# Designing a minibinder against a Variovorax anti-sigma factor antagonist

The target is an anti-sigma factor antagonist from Variovorax.

Target sequence: MEISSQTEGTHVLVINLREDNLDASNVAEFKETVLALIQPYAHVVLDLTGVKFIDSSGLGAMILCLRQLNARQGDIRLCNLSVTVLALFELMRMNRVFNIHSSREAAVASFG

Starting binder: SDEDELDDEEFEKFERLMDRNIRRVLAKNLSKNADKAAKKDEEEEDDDDDDDELIDYLVRLIKRFLSKDDKDKKKD

Folding the sequences together gives this model.
């Protein structure tokens, strides 16, 4: 699983998945890697460019990350969802759970 | 520490419920798109049977799970 990260602005960690999917086949590695990366941060943007499929395991892992950040009054915000992934999120009302933005710049700016 | 995480059982139940609801919604959405993709009359007027209730229940479970954070940041 290929994950890259970089700091944008002063306080926002941007994480990029370099995978076509987030599902049971790779979610354990995603959780271990991302939970470690976000440890020193409160504000995280997850860039889903290129991700075409997320199953329940992947969604659960994202919710776990959100809980960890909420525990320190932070947030994980999403951007660049494909049409398919965005449709799934809207059908499942995940837009009521996550902050979703159309671009990385918008997601980063949302933290002020 | 160990108290930071929910019971393994509760987390598994949460994931199973989410998986069931995702599959149900995907199956319903695919059938709906096939049958009445051009139906503009009452597109989102009413309460769809059980789907809305199940999705709302799932969202409430997720929000409850999100609020069960580490004890150092209590609900006080």
């Amino acid at each position: 699983m290929e994950i890259s990260s970089q700091t944008e602005g002063t306080h926002v960690l941007v994480i990029n998945l370099r995978e076509d999917n987030l599902d049971a086949s790779n979610v354990a590695e995603f959780k271990e890697t991302v939970l470690a990366l976000i440890q020193p941060y409160a504000h995280v943007v997850l860039d889903l460019t290129g991700v075409k499929f997320i199953d329940s395991s992947g969604l659960g892992a994202m919710i776990l990350c959100l809980r960890q950040l909420n525990a320190r009054q932070g947030d994980i915000r999403l951007c660049n969802l494909s049409v398919t992934v965005l449709a799934l999120f809207e059908l499942m009302r995940m837009n009521r759970v996550f902050n979703i933005h159309s671009s990385r710049e918008a997601a980063v700016a949302s933290f002020g | 520490s160990d108290e930071d995480e929910l019971d393994d059982e509760e987390f598994e139940k949460f994931e199973r419920l989410m998986d069931r609801n995702i599959r149900r919604v995907l199956a319903k959405n695919l059938s709906k798109n096939a049958d009445k993709a051009a139906k503009k009359d009452e597109e989102e007027e009413d309460d769809d049977d059980d789907d809305d209730e199940l999705i709302d229940y799932l969202v409430r479970l997720i929000k409850r799970f999100l609020s069960k954070d580490d004890k150092d940041k209590k609900k006080d």

All structures and outcomes here are computed predictions, and none has been checked by experiment.

## Round 1: F65R and L66S

In the binder's second helix, Phe65 rests against target Ile63, Leu64 and Arg67, while binder Leu66 meets the target's own Leu66 and Arg67. Is the target predicted to be bound less tightly after F65R and L66S?

Yes, less tightly, so the starting design remains the reference, the best design so far. The model cannot place the variant reliably. Replacing two greasy side chains with a charged one and a small polar one probably leaves a hydrophobic patch poorly covered.

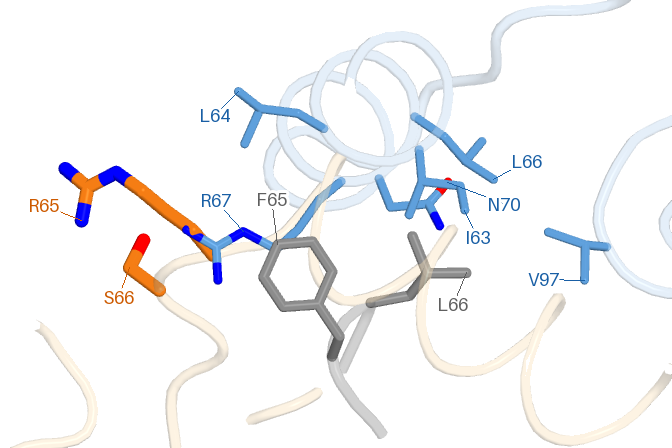
F65R and L66S, overlaid on the earlier pose near target Ile63, Leu64, Leu66 and Arg67, with old side chains gray, new ones orange and target residues blue. In every panel, a dashed line is a polar contact in that particular model; the text goes by what most predictions agree on, which may be fewer bonds.

## Round 2: M18S, D19S and I22Q

In the binder's first helix, Met18 touches target Leu59 and Ile63, Asp19 hydrogen-bonds to target Ser56, and Ile22 meets target Asp55, Ser56 and Met92. If the reference acquires M18S, D19S and I22Q, which way does predicted binding move?

Downward, and the swaps are dropped. No dependable binding arrangement emerges. The loss of nonpolar bulk at binder positions 18 and 22 is a plausible cause, though the three effects cannot be separated.

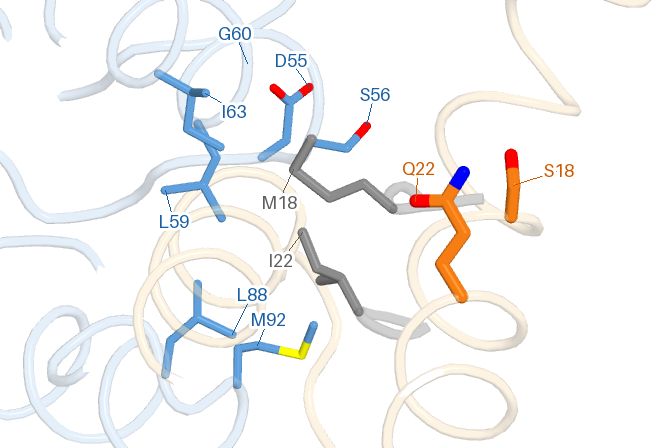
I22Q and M18S, overlaid on the earlier pose near target Ser56, Leu59, Ile63 and Met92.

## Round 3: F14L and I55L

Binder Phe14, in the first helix, leans on target Ile63. Binder Ile55, in the second, lies against target Met92 and Arg93. Is the F14L and I55L variant predicted to bind more tightly than the reference?

Yes, far more tightly, and it becomes the reference. Binder Leu55 keeps both partners, while Leu14 has no consistent contact in this model. Binder Lys63 gains a hydrogen bond to the backbone of target Arg96, and binder Asp19 loses its bond to target Ser56. Leucine favors helices more than isoleucine does and may seat the second helix better, but neither swap can be credited alone.

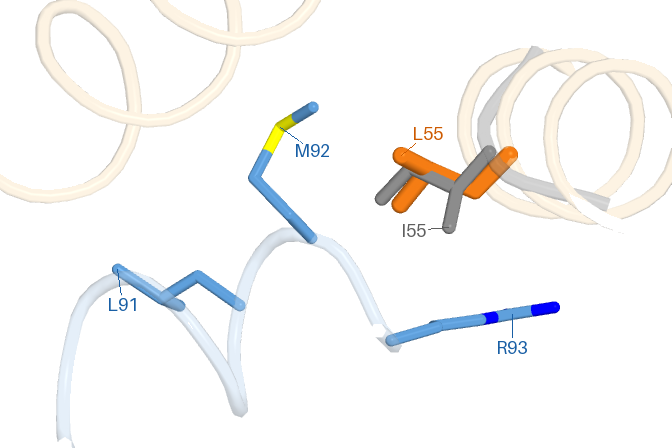
I55L beside target Leu91, Met92 and Arg93.

## Round 4: V25I, L55N and K63Q

Val25, in the binder's first helix, touches target Leu91 and Met92. Binder Leu55 covers target Met92 and Arg93, and binder Lys63 bonds to target Arg96's backbone. Should we expect a looser hold on the target after V25I, L55N and K63Q?

Yes, predicted binding weakens, and the reference stands. Binder Ile25 retains only target Leu91, and binder Gln63 just grazes target Arg96. Binder Asn55 keeps its neighbors and adds a hydrogen bond to target Leu91's backbone, which may be poor compensation for losing a hydrophobic side chain.

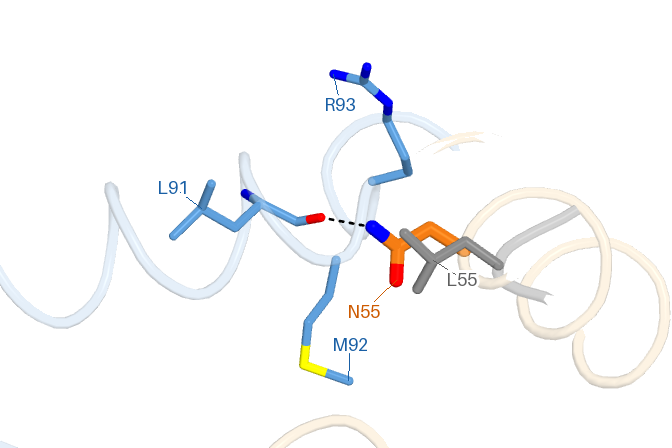
L55N beside target Leu91, Met92 and Arg93.

## Round 5: D56E and V59I

On the binder's second helix, Asp56 forms a salt bridge with target Arg96, and Val59 rests against target Arg93. Suppose the reference takes on D56E and V59I: where does predicted binding go?

Probably nowhere; it stays about flat, and the reference is kept. Binder Glu56 pairs with target Arg93 instead, which binder Ile59 also touches. Both swaps preserve their chemistry, and the neighboring arginines seem to offer an acid alternative partners.

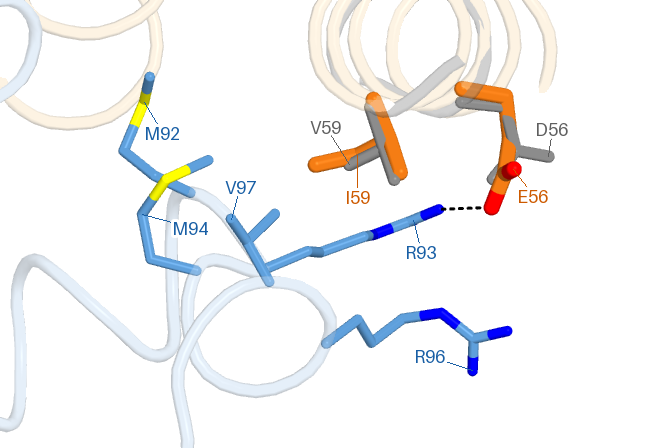
V59I and D56E near target Arg93, Arg96 and Val97.

## Round 6: L58D and L66S

Leu58, in the binder's second helix, only brushes target Met92 and Met94. Binder Leu66 sits against target Leu66 and Arg67. Does the L58D and L66S variant bind more tightly than the reference in the model?

No; predicted binding is far weaker, and the swaps are discarded. The variant has no trustworthy placement on the target. Serine again strips hydrophobic surface from binder position 66, and a charge beside two methionines may be costly even where contact is light.

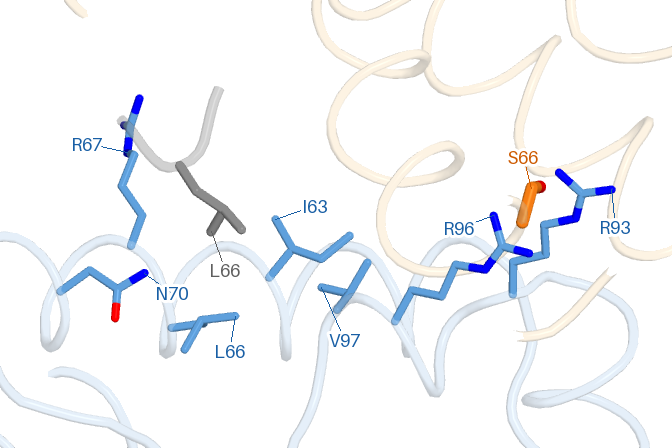
L66S, overlaid on the earlier pose near target Ile63, Leu66, Arg67 and Val97.

## Round 7: L55K and L66I

Binder Leu55 lies against target Met92 and Arg93, and binder Leu66 against target Leu66 and Arg67. Will the modelled grip be looser after L55K and L66I?

Yes, looser, so the reference stays. Binder Ile66 keeps the same partners. Binder Lys55 touches target Leu91 and Arg93 and bonds to that leucine's backbone, but leaves target Met92. As with asparagine, the new bond comes with no overall gain, and a positive charge beside an arginine may be unwelcome.

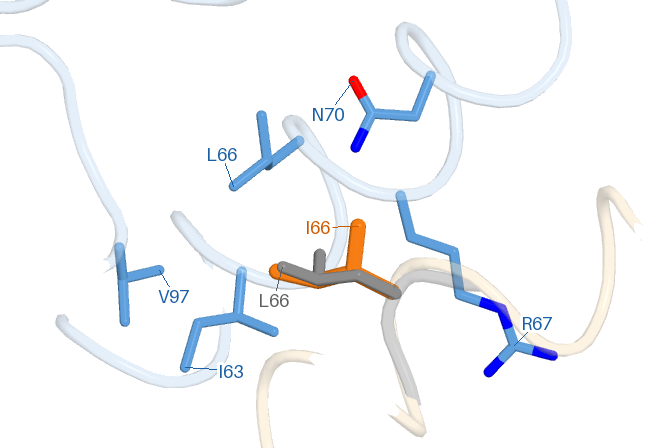
L66I near target Ile63, Leu66 and Arg67.

## Round 8: I22L and D69L

Binder Ile22 nestles among target Asp55, Ser56, Leu88 and Met92. Binder Asp69, in the loop after the second helix, skims target Ala71. With I22L and D69L added to the reference, in which direction is binding expected to shift?

Most likely neither; it is about level, and the swaps are not kept. Binder Leu22 meets the same residues, binder Leu69 merely grazes target Arg67, and binder Asp19 regains its hydrogen bond to target Ser56. Position 22 apparently accepts a hydrophobic side chain of equal size.

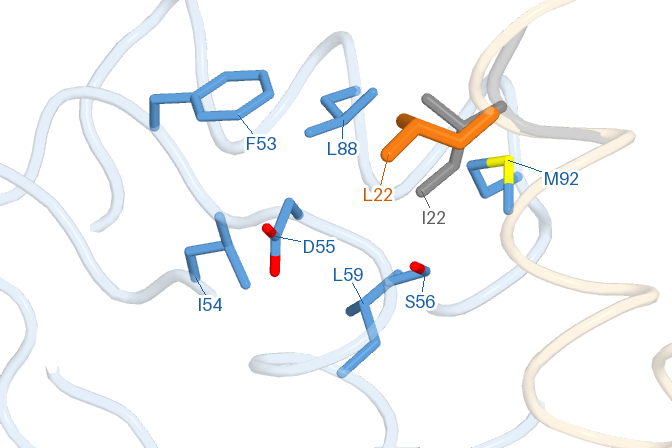
I22L among target Asp55, Ser56, Leu88 and Met92.

## Round 9: D19R, I22V and D56L

Binder Asp19 lightly touches target Ser56, binder Ile22 reaches target Asp55, Ser56, Leu88 and Met92, and binder Asp56 pairs with target Arg96. Is the D19R, I22V and D56L variant computed to bind more tightly than the reference?

No; it is predicted to bind far more weakly and is set aside. The model settles on no convincing complex. Valine may underfill its site, and leucine cannot form a salt bridge. The added positive charge may also suit this arginine-rich surface poorly.

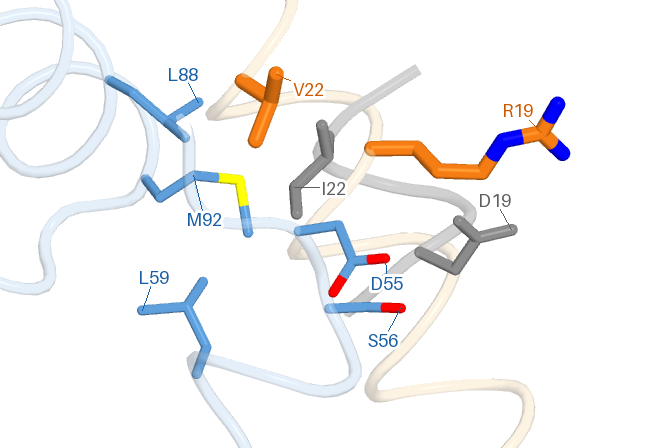
I22V and D19R, overlaid on the earlier pose near target Asp55, Ser56, Leu88 and Met92.

## Round 10: E15D, V25I and L26F

Along the binder's first helix, Glu15 skims target Ser56, Ser57 and Gly60, Val25 touches target Leu91 and Met92, and Leu26 brushes target Leu88. Is the target predicted to be held less tightly after E15D, V25I and L26F?

Yes, far less tightly, and the reference is unchanged. Binder Asp15 grazes only target Ser56, and binder Ile25 keeps both partners. Binder Phe26 reaches target Phe53, and binder Met18 picks up target Met92. These contacts do not explain so large a drop.

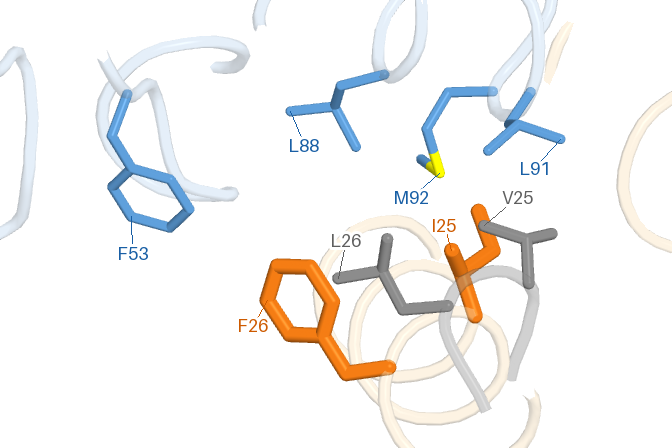
V25I and L26F near target Phe53, Leu88, Leu91 and Met92.

## Round 11: M18L and L66F

Binder Met18 lies against target Leu59 and Ile63, and binder Leu66 against target Leu66 and Arg67. If the reference gains M18L and L66F, which way does modelled binding move?

Steeply downward, so the pair is dropped. Both residues keep their partners, with binder Leu18 adding target Ser56 and binder Phe66 adding target Ile63. The ring may be too bulky for its site, but the contacts alone do not account for the decline.

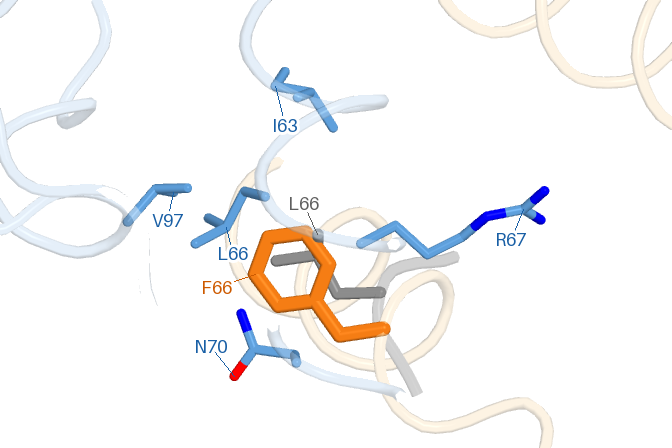
L66F near target Ile63, Leu66, Arg67 and Val97.

## Round 12: D2A, V25A and F65I

Asp2, at the start of the binder's first helix, has no regular partner. Binder Val25 touches target Leu91 and Met92, and binder Phe65 spans target Ile63, Leu64 and Arg67. Is the D2A, V25A and F65I variant expected to outbind the reference?

No; predicted binding is weaker, and the reference holds. Neither alanine keeps a contact, and binder Ile65 only brushes target Arg67. Although binder Met18 gains target Met92, the smaller side chains probably leave two hydrophobic patches underfilled.

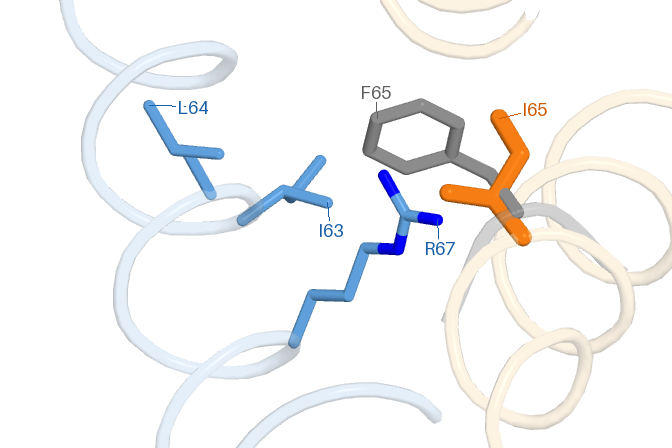
F65I beside target Ile63, Leu64 and Arg67.

## Round 13: D52Q and L66R

Asp52, in the binder's second helix, forms a salt bridge with target Arg93. Binder Leu66 meets target Leu66 and Arg67. Does the model bind the target less tightly after D52Q and L66R?

Yes, far less tightly, and neither swap is kept. The variant cannot be positioned with any certainty. Glutamine removes the charge that paired with target Arg93, while the new arginine would sit beside target Arg67, so lost attraction and added repulsion may both contribute.

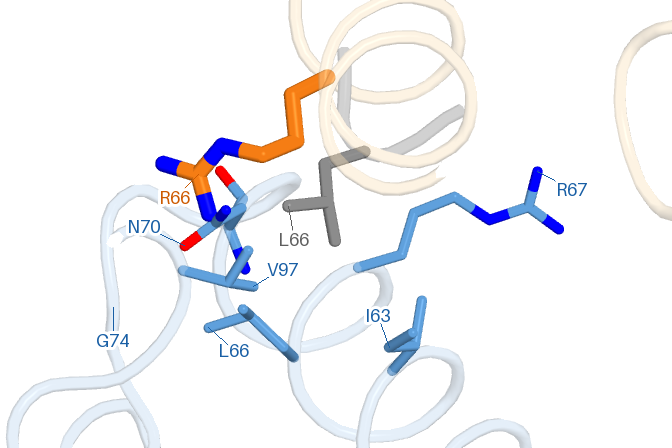
L66R, overlaid on the earlier pose near target Ile63, Leu66, Arg67 and Asn70.

## Round 14: D8R, M18L and D70P

Binder Asp8, in the first helix, and Asp70, in the trailing loop, make no lasting contact. Binder Met18 touches target Leu59 and Ile63. Were the reference to acquire D8R, M18L and D70P, where would predicted binding go?

Upward, and this variant becomes the reference. Binder Arg8 stays clear of the target, binder Leu18 meets target Ser56 and Leu59, and binder Pro70 settles against target Arg67 and Ala71. Proline may stiffen the loop while adding contact, though no swap is isolated. M18L also appeared in round 11, which casts more suspicion on L66F for that drop.

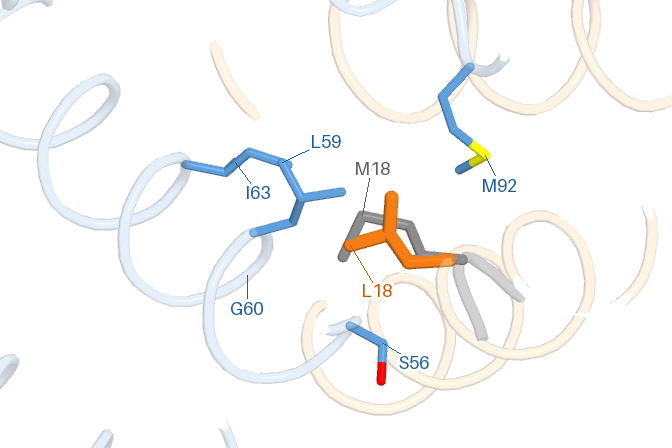
M18L near target Ser56, Leu59 and Ile63.

## Round 15: F11I, D19E and L58F

Phe11, in the binder's first helix, covers target Gly60 and Leu64. Binder Asp19 skims target Ser56, and binder Leu58 skims target Met92 and Met94. Does the F11I, D19E and L58F variant have tighter predicted binding than the reference?

No, weaker, and it is not carried forward. Binder Glu19 and Phe58 remain marginal, and Ile11 keeps only target Leu64. Binder Glu10 gains a salt bridge with target Arg67, but binder Leu55 loses target Met92 and binder Phe65 loses target Leu64. A flat ring may suit the surface over glycine better than a branched side chain does.

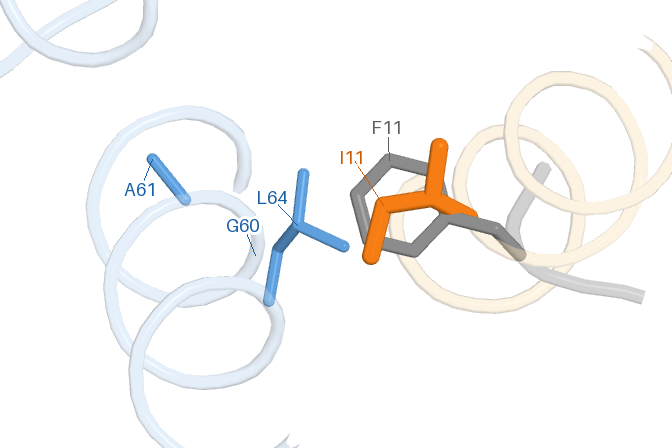
F11I near target Gly60, Ala61 and Leu64.

## Round 16: F11L, L55F and L58I

Binder Phe11 lies over target Gly60 and Leu64, binder Leu55 meets target Met92 and Arg93, and binder Leu58 grazes target Met92 and Met94. Is a less tight complex predicted after F11L, L55F and L58I?

Yes, less tight, so the reference remains. Binder Leu11 and Phe55 keep their partners, Ile58 drifts out of contact, and Glu15 gains target Gly60. However, binder Leu14, Asn21 and Ile22 lose target Ile63, Met92 and Leu88, respectively. The changed side-chain shapes may unsettle the first helix.

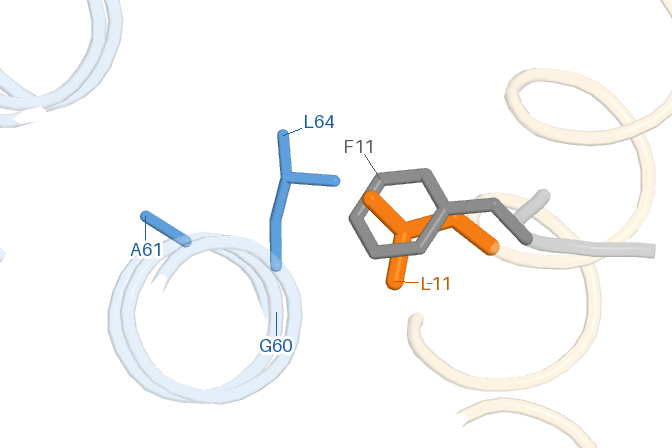
F11L near target Gly60, Ala61 and Leu64.

## Round 17: N29A and K71P

Asn29, in the binder's first helix, just reaches target Leu91, and Lys71, in the binder's trailing loop, has no regular partner. If the reference picks up N29A and K71P, which way does computed binding move?

Upward, and both swaps are kept. Binder Ala29 makes no consistent contact, binder Pro71 only grazes target Arg67, and binder Lys68 loses a backbone hydrogen bond to that arginine. The contacts do not explain the gain. Alanine may steady the helix, and proline the loop.

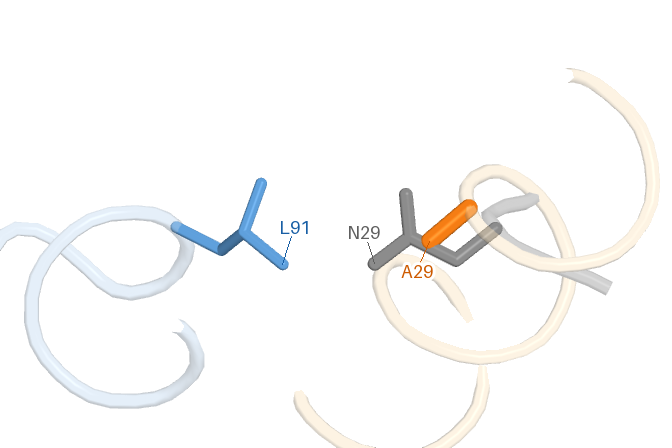
N29A near target Leu91.

## The resulting design

The best design overall carries D8R, F14L, M18L, N29A, I55L, D70P and K71P. It is predicted to bind far better than the starting binder, with a confidently modelled interface.

Final binder: SDEDELDREEFEKLERLLDRNIRRVLAKALSKNADKAAKKDEEEEDDDDDDDELLDYLVRLIKRFLSKDPPDKKKD

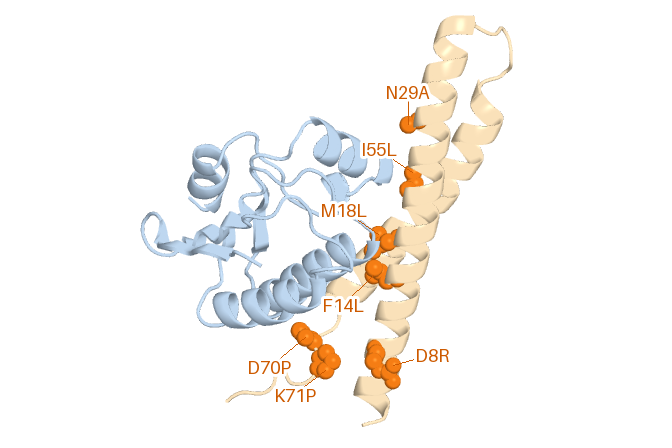
The whole final complex, with the target pale blue, the binder pale orange and side chains that differ from the start as orange spheres.

## What this target wants from a binder

The predictions favor two helices with closely fitted hydrophobic faces. On the binder's first helix, they favor phenylalanine at 11 over target Gly60 and Leu64, with leucines at 14 and 18 facing target Ile63 and Leu59. Isoleucine or leucine at binder position 22 and valine at 25 cover the patch around target Leu88, Leu91 and Met92.

On the binder's second helix, the predictions favor leucine at 55 against target Met92 and Arg93, and valine or isoleucine at 59. Binder Ile62, Phe65 and Leu66 cover the surface around target Ile63, Leu64, Leu66 and Val97. Every variant that replaces binder Leu55 or Leu66 fares worse, though always with other swaps present.

The favored polar contacts center on the target's arginines. Binder acids at 52 and 56 pair with target Arg93 and Arg96, binder Asp7 pairs with target Arg67, and binder Lys63 bonds to target Arg96's backbone. Prolines at binder positions 70 and 71 and alanine at 29 accompany predicted gains.

The predictions argue against polar or charged replacements on the hydrophobic faces, removing the acids at binder positions 52 and 56, shrinking 22, 25 or 65, and putting aromatic rings at 55 or 66. Because every round changes several residues, these preferences remain inferences, and extra contacts alone do not guarantee better predicted binding.